Client: The target is an acetyltransferase (GNAT) domain-containing protein from Desemzia.

Target sequence: MTIIFKENQHLPEKAVHALYDSVGWSAYTKDMEKLLRGIRNSFTITAYKEQELIGLVRYITDKETILFVQDLLVKPDFQHQGIGGELLDRVLNKHPKVNQNLLLTDRTESTISFYKRQGFKMAEDLEAAAFVKDRRYDGM

Starting minibinder: LAEILRKAKDELDEEDFVKFVLAVLGPEYLNGDDEYMKEALKDIVSLYADGEYEFAVAHAMSLVEEIEEEENR

The predicted pose of the binder on its target:
């Protein structure tokens, strides 16, 4: 199985829609214009199988001090094959002098285990606190 | 063509490099039949107009890589 990784590719709307829908992120695909503008104003590394977009890591960085991973997704049929780890490794290896690499994710055991295997620590383990103002849930 | 664009990347700052890429590729692709290249260049134009030169360079280099792959076929 040959997986091709590319950086900062133009991503057609249909390919993005299919990828984000495949992992159940339908809230993102309800406003494709906003999603595509967000992707355009980010850095990306994409994974392809036979020219099909099957994985994406999207991130923002000042290239000096901080990097934030916005999205990391792999189509269900391609999960658990190391593709997500490879995408994340490629981001971190591209920016090796950036010392503060951050993300926010769900608290499922498998997700936490995945990021710990990739070398991340939870903020509380670093004597740090994380604060979030998350407007996606306004009116809850 | 890829070689010329890569040399420009090495010699110009980000703003001038993006301007050069648009000048070289724009005439062929912005009104052409290659929808991928056309839409990719439109994104670069938007980023350049907004002063987002780092993202514009990243997108431009993706196109340079596509051109290089085609030239090496």

Consultant: All structures and binding effects here are computed predictions, not laboratory measurements.

Client: What does E54D do in the binder's helix 4?

Consultant: It is predicted to strengthen binding. E54 only grazes target F43 and K63, whereas the shorter aspartate rests against F43. That closer fit may help, although binder D43 loses its salt bridge to target R40 and binder S62 its hydrogen bond to target Q9. E54D enters the parent sequence.

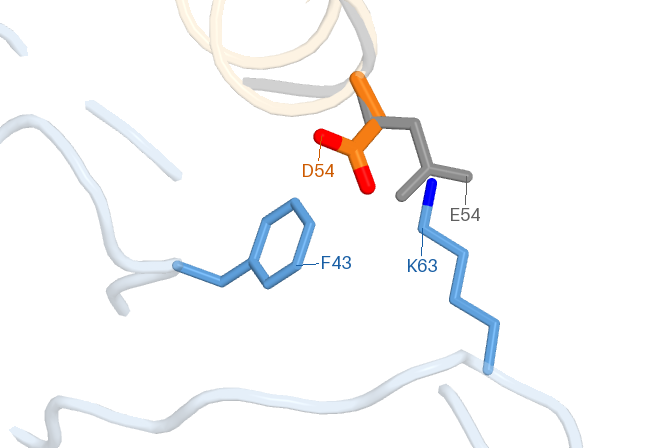
E54D beside target F43 and K63, with the old side chain gray, the new one orange and target residues blue. Throughout, dashed lines are the polar contacts of just the one model drawn; the text counts only contacts that most of the models share.

Client: And F55N+S62K, in the same helix?

Consultant: Predicted affinity decreases sharply, and the pair is dropped. In the parent sequence, F55 covers target N41, S42 and F43, while S62 hydrogen-bonds to the backbone of target N8. The variant has no reliable placement, so its contacts cannot be read and neither substitution can be singled out.

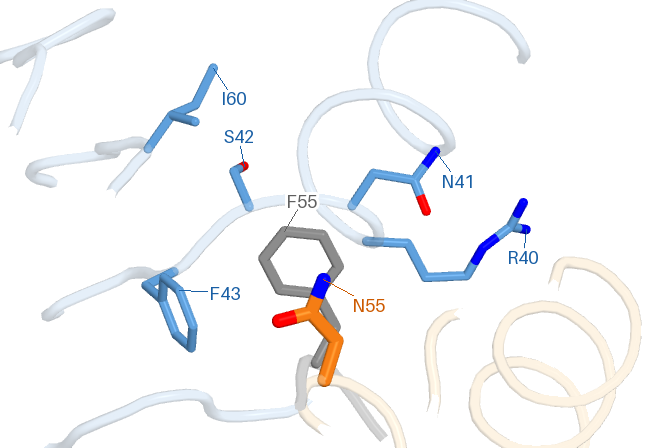
F55N near target N41, S42 and F43.

Client: What about D54L+F55L?

Consultant: Together they are predicted to be neutral, so the parent sequence stays. L54 only brushes target F43 and D62, but L55 retains the phenylalanine's contacts, suggesting that another hydrophobic side chain can serve there. Binder S46 also gains a hydrogen bond to target R40, while binder E65 approaches the like-charged target E7.

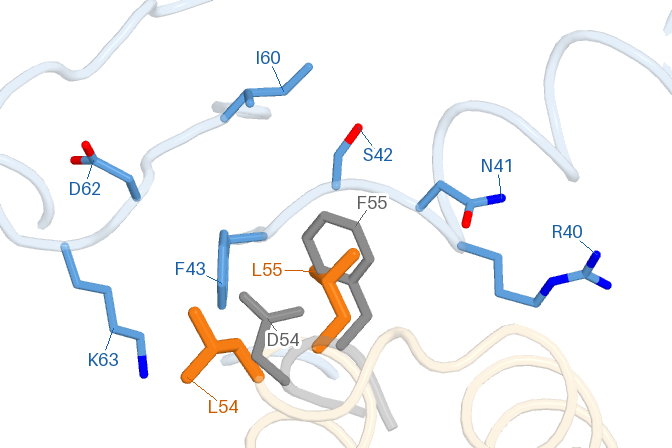
D54L+F55L near target N41, S42, F43 and D62.

Client: How does Y36T fare in helix 3?

Consultant: It is predicted to weaken binding and is not kept. The tyrosine lies against target H10 and hydrogen-bonds to its backbone. Threonine makes no lasting contact, probably because it cannot reach that loop.

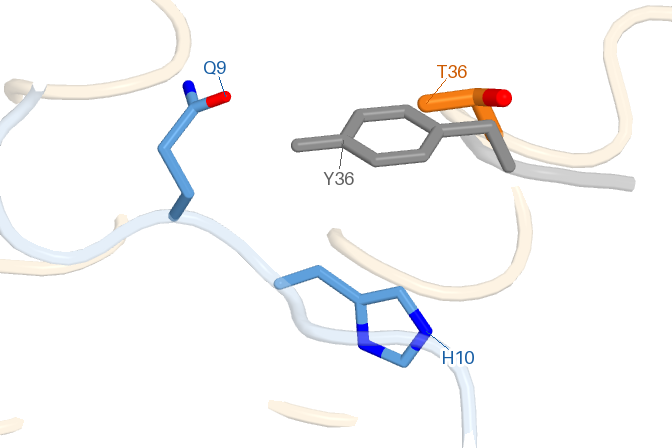
Y36T near target Q9 and H10.

Client: What happens with S46I+E66N?

Consultant: This variant is a better predicted binder and becomes the parent sequence. In helix 3, S46 hardly meets target R40, whereas isoleucine settles against it, plausibly using the arginine's nonpolar stretch. In helix 4, N66 preserves the glutamate's hydrogen bond to target Q9 and adds one to target K6. Either substitution could account for the gain.

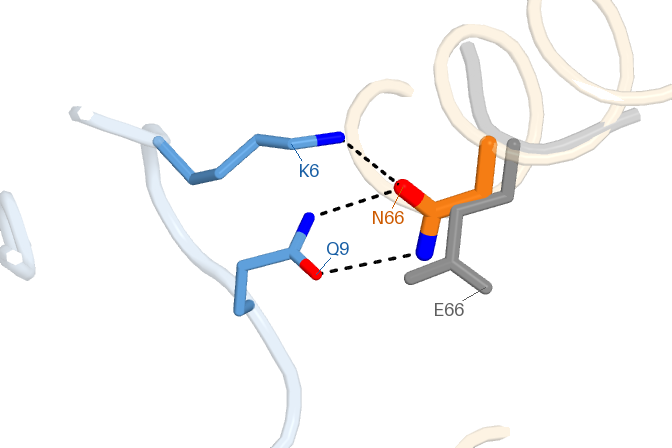
E66N with target K6 and Q9.

Client: And E39R+N66M+E69G, across both helices?

Consultant: The combination is predicted to be severely damaging and is discarded. R39 still touches target H10, as the glutamate does. However, M66 gives up the hydrogen bonds to target K6 and Q9, G69 loses the salt bridge to K6, and binder H59 no longer leans on target R40. Losing these polar links is a plausible cause, though no substitution is isolated.

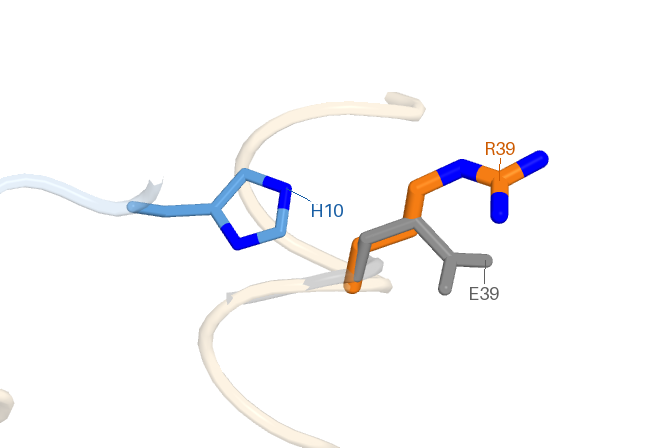
E39R beside target H10.

Client: What does Y36L give?

Consultant: A poorer predicted binder, so tyrosine stays. In the current parent sequence, Y36 hydrogen-bonds to target Q9 and the H10 backbone while resting on H10 and P12. Leucine retains only the P12 contact, suggesting that hydrophobicity alone cannot replace the ring and hydroxyl.

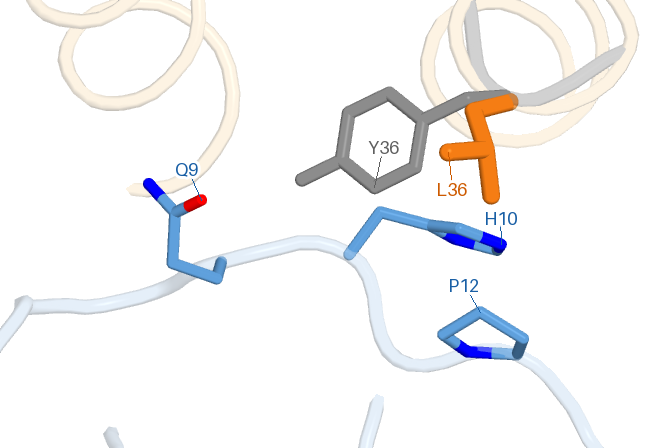
Y36L near target Q9, H10 and P12.

Client: How about L47K+S62R?

Consultant: Predicted affinity falls steeply, and neither is retained. L47, in helix 3, normally lies against target R40, and S62 nestles against target N8, bonding to its backbone. Lysine might repel R40 and arginine might crowd N8, but the variant has no dependable docked position to support either idea.

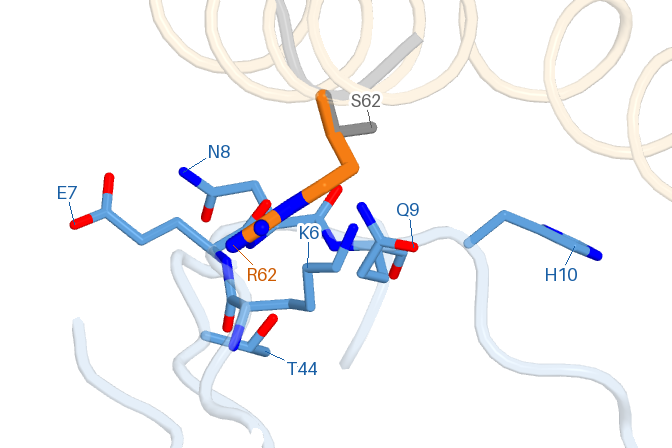
S62R, overlaid on the parent sequence's pose, near target N8, Q9 and H10.

Client: What is the effect of E39Q+D43S+A58P?

Consultant: It is predicted to be strongly deleterious, leaving the parent sequence unchanged. Q39 keeps its contact with target H10, and P58 keeps alanine's contacts with target N8 and F43. S43, in helix 3, still meets target R40 but lacks the aspartate's hydrogen bond to H10. Binder H59 and S62 also fit less closely against R40 and N8. Proline may distort helix 4, though the blame cannot be divided.

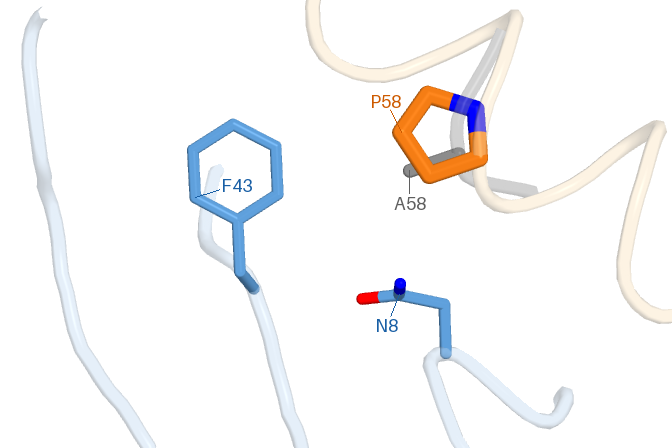
A58P beside target N8 and F43.

Client: And H59K, in helix 4?

Consultant: It is predicted to be tolerated, with no real gain, and is not adopted. Lysine stays against target R40 but lacks the histidine's hydrogen bond to its backbone, and binder D43 loses its bond to target H10. The contacts do not explain why this costs so little.

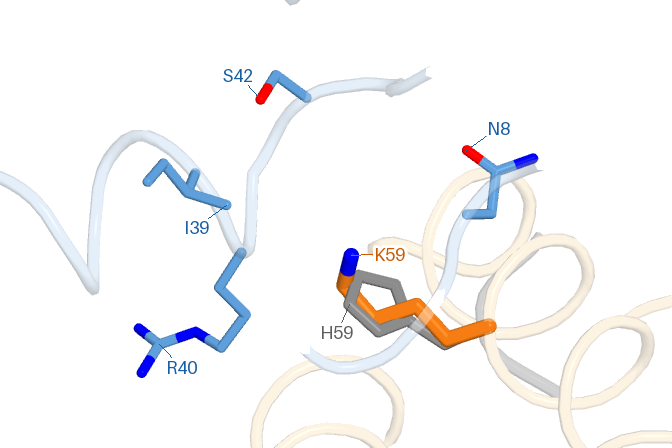
H59K near target N8, R40 and S42.

Client: What about E39D?

Consultant: Predicted affinity is essentially unchanged, so E39 remains. The shorter acid still reaches target H10, which may be all this position needs. Binder D43 regains its salt bridge to target R40 without evident benefit.

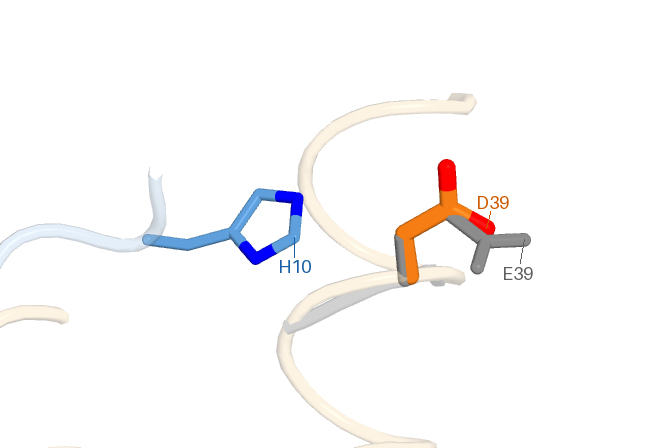
E39D beside target H10.

Client: How does F55G fare?

Consultant: It is predicted to weaken binding and is set aside. Without a side chain, position 55 leaves target N41 and S42 and scarcely reaches F43. The lost surface contact probably outweighs the salt bridge that again forms between binder D43 and target R40.

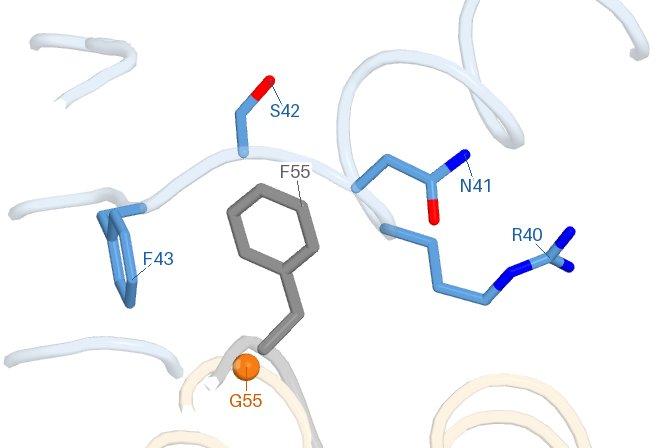
F55G near target N41, S42 and F43.

Client: And S62Y?

Consultant: The variant is a far poorer predicted binder, so serine stays. Tyrosine spreads over target K6, N8 and Q9 and hydrogen-bonds to Q9, but the serine's bond to the N8 backbone disappears. So do the bonds from binder Y36 to Q9 and from binder N66 to K6 and Q9. The bulky ring seems to disrupt its neighbors' interactions.

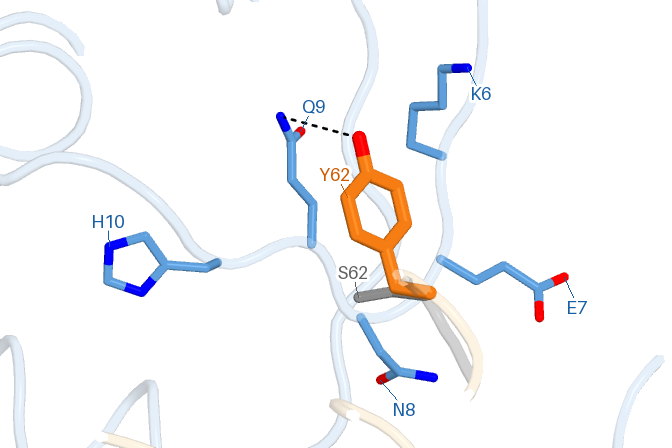
S62Y among target K6, N8 and Q9.

Client: What does H59K+S62G+I67V do, all in helix 4?

Consultant: It is predicted to be advantageous and becomes the parent sequence. K59 touches target N8 as well as R40 and hydrogen-bonds to the backbones of target R40 and S42. Position 62 trades serine's N8 contacts for a bond from its own backbone to target Q9. Position 67 has no persistent target contact before or after. Bonds from binder D43 to target H10 and binder N66 to target K6 are lost. Since H59K alone is predicted to be neutral, the gain apparently needs at least one companion; glycine may let the helix sit closer.

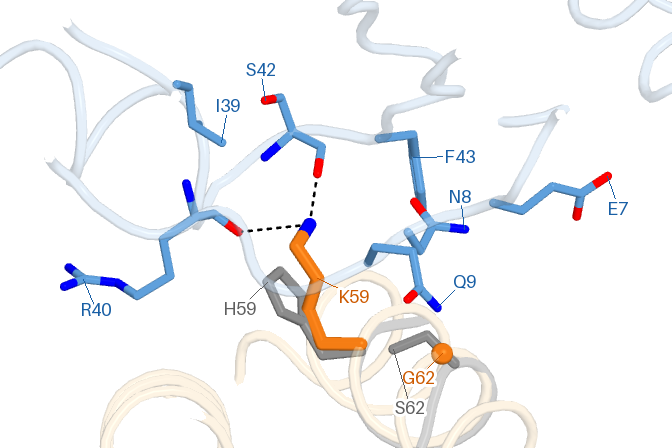
H59K+S62G near target N8, Q9, R40 and S42.

Client: What about F55V?

Consultant: It is predicted to be neutral, and phenylalanine is retained. Valine keeps contact with target N41 and F43 but not S42. Binder L47 now reaches N41, perhaps compensating, while binder D54 loses its salt bridge to target K63 and binder K59 no longer rests on target R40.

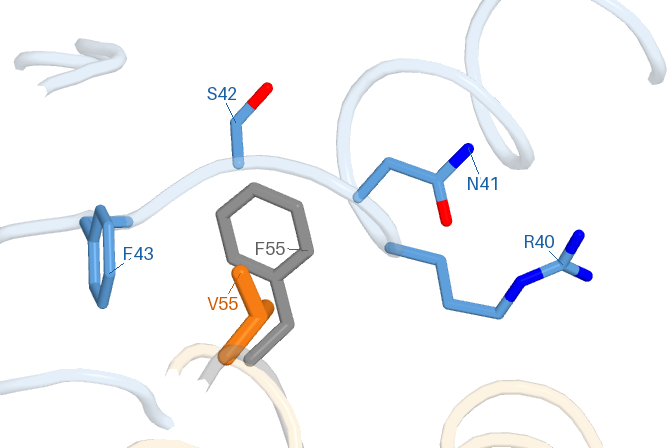
F55V near target N41, S42 and F43.

Client: And Y36K?

Consultant: Predicted affinity decreases greatly, so it is dropped. Lysine only skims target H10, giving up the tyrosine's bond to that backbone and its fit against H10 and P12. Binder D43 recovers a hydrogen bond to H10, apparently too little to replace the ring.

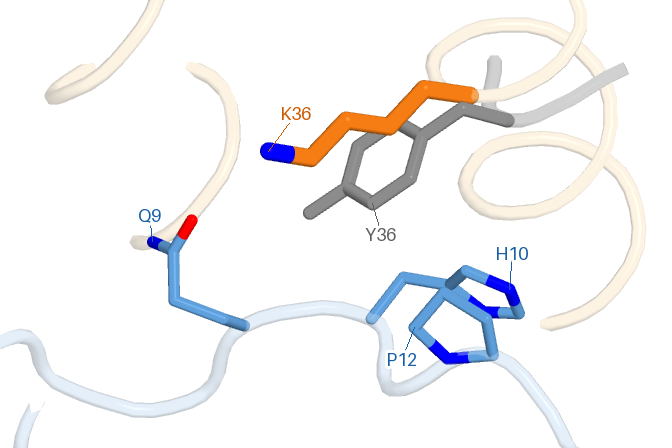
Y36K near target Q9, H10 and P12.

Client: Which design comes out best overall?

Consultant: The one carrying S46I+E54D+H59K+S62G+E66N+I67V. It is a far better predicted binder than the starting design, and its interface is modelled with confidence.

Final sequence: LAEILRKAKDELDEEDFVKFVLAVLGPEYLNGDDEYMKEALKDIVILYADGEYDFAVAKAMGLVENVEEEENR

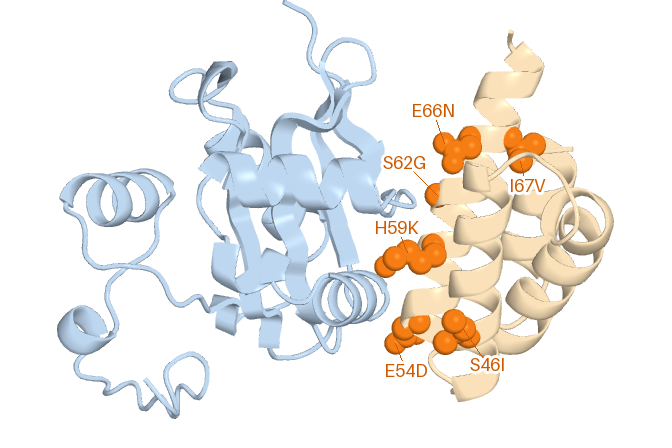
The final complex, with the target pale blue, the binder pale orange and side chains that differ from the start as orange spheres.

Client: What does this target want from a binder?

Consultant: In the binder's helix 3, the predictions favor tyrosine at 36, whose ring and hydrogen bonding suit the target's H10 and P12 loop. Binder E39 and A40 also meet H10, and either acid serves at 39. Binder D43 and the hydrophobic I46 and L47 surround target R40.

In helix 4, they favor a hydrophobic side chain at 55 over target N41 and F43, though it need not be aromatic. Binder A58 sits against target N8 and F43, and a small residue at 62 is preferred, with glycine accompanying K59 in the best design. Polar partners complete the interface: binder D54 with target K63, N66 with target Q9, and E69 with target K6.

The predictions argue against threonine, leucine or lysine at 36, glycine at 55 and bulk at 62. Lysine at 47, proline at 58 and stripping the polar groups from 66 and 69 also look risky, although that evidence comes only from combined substitutions.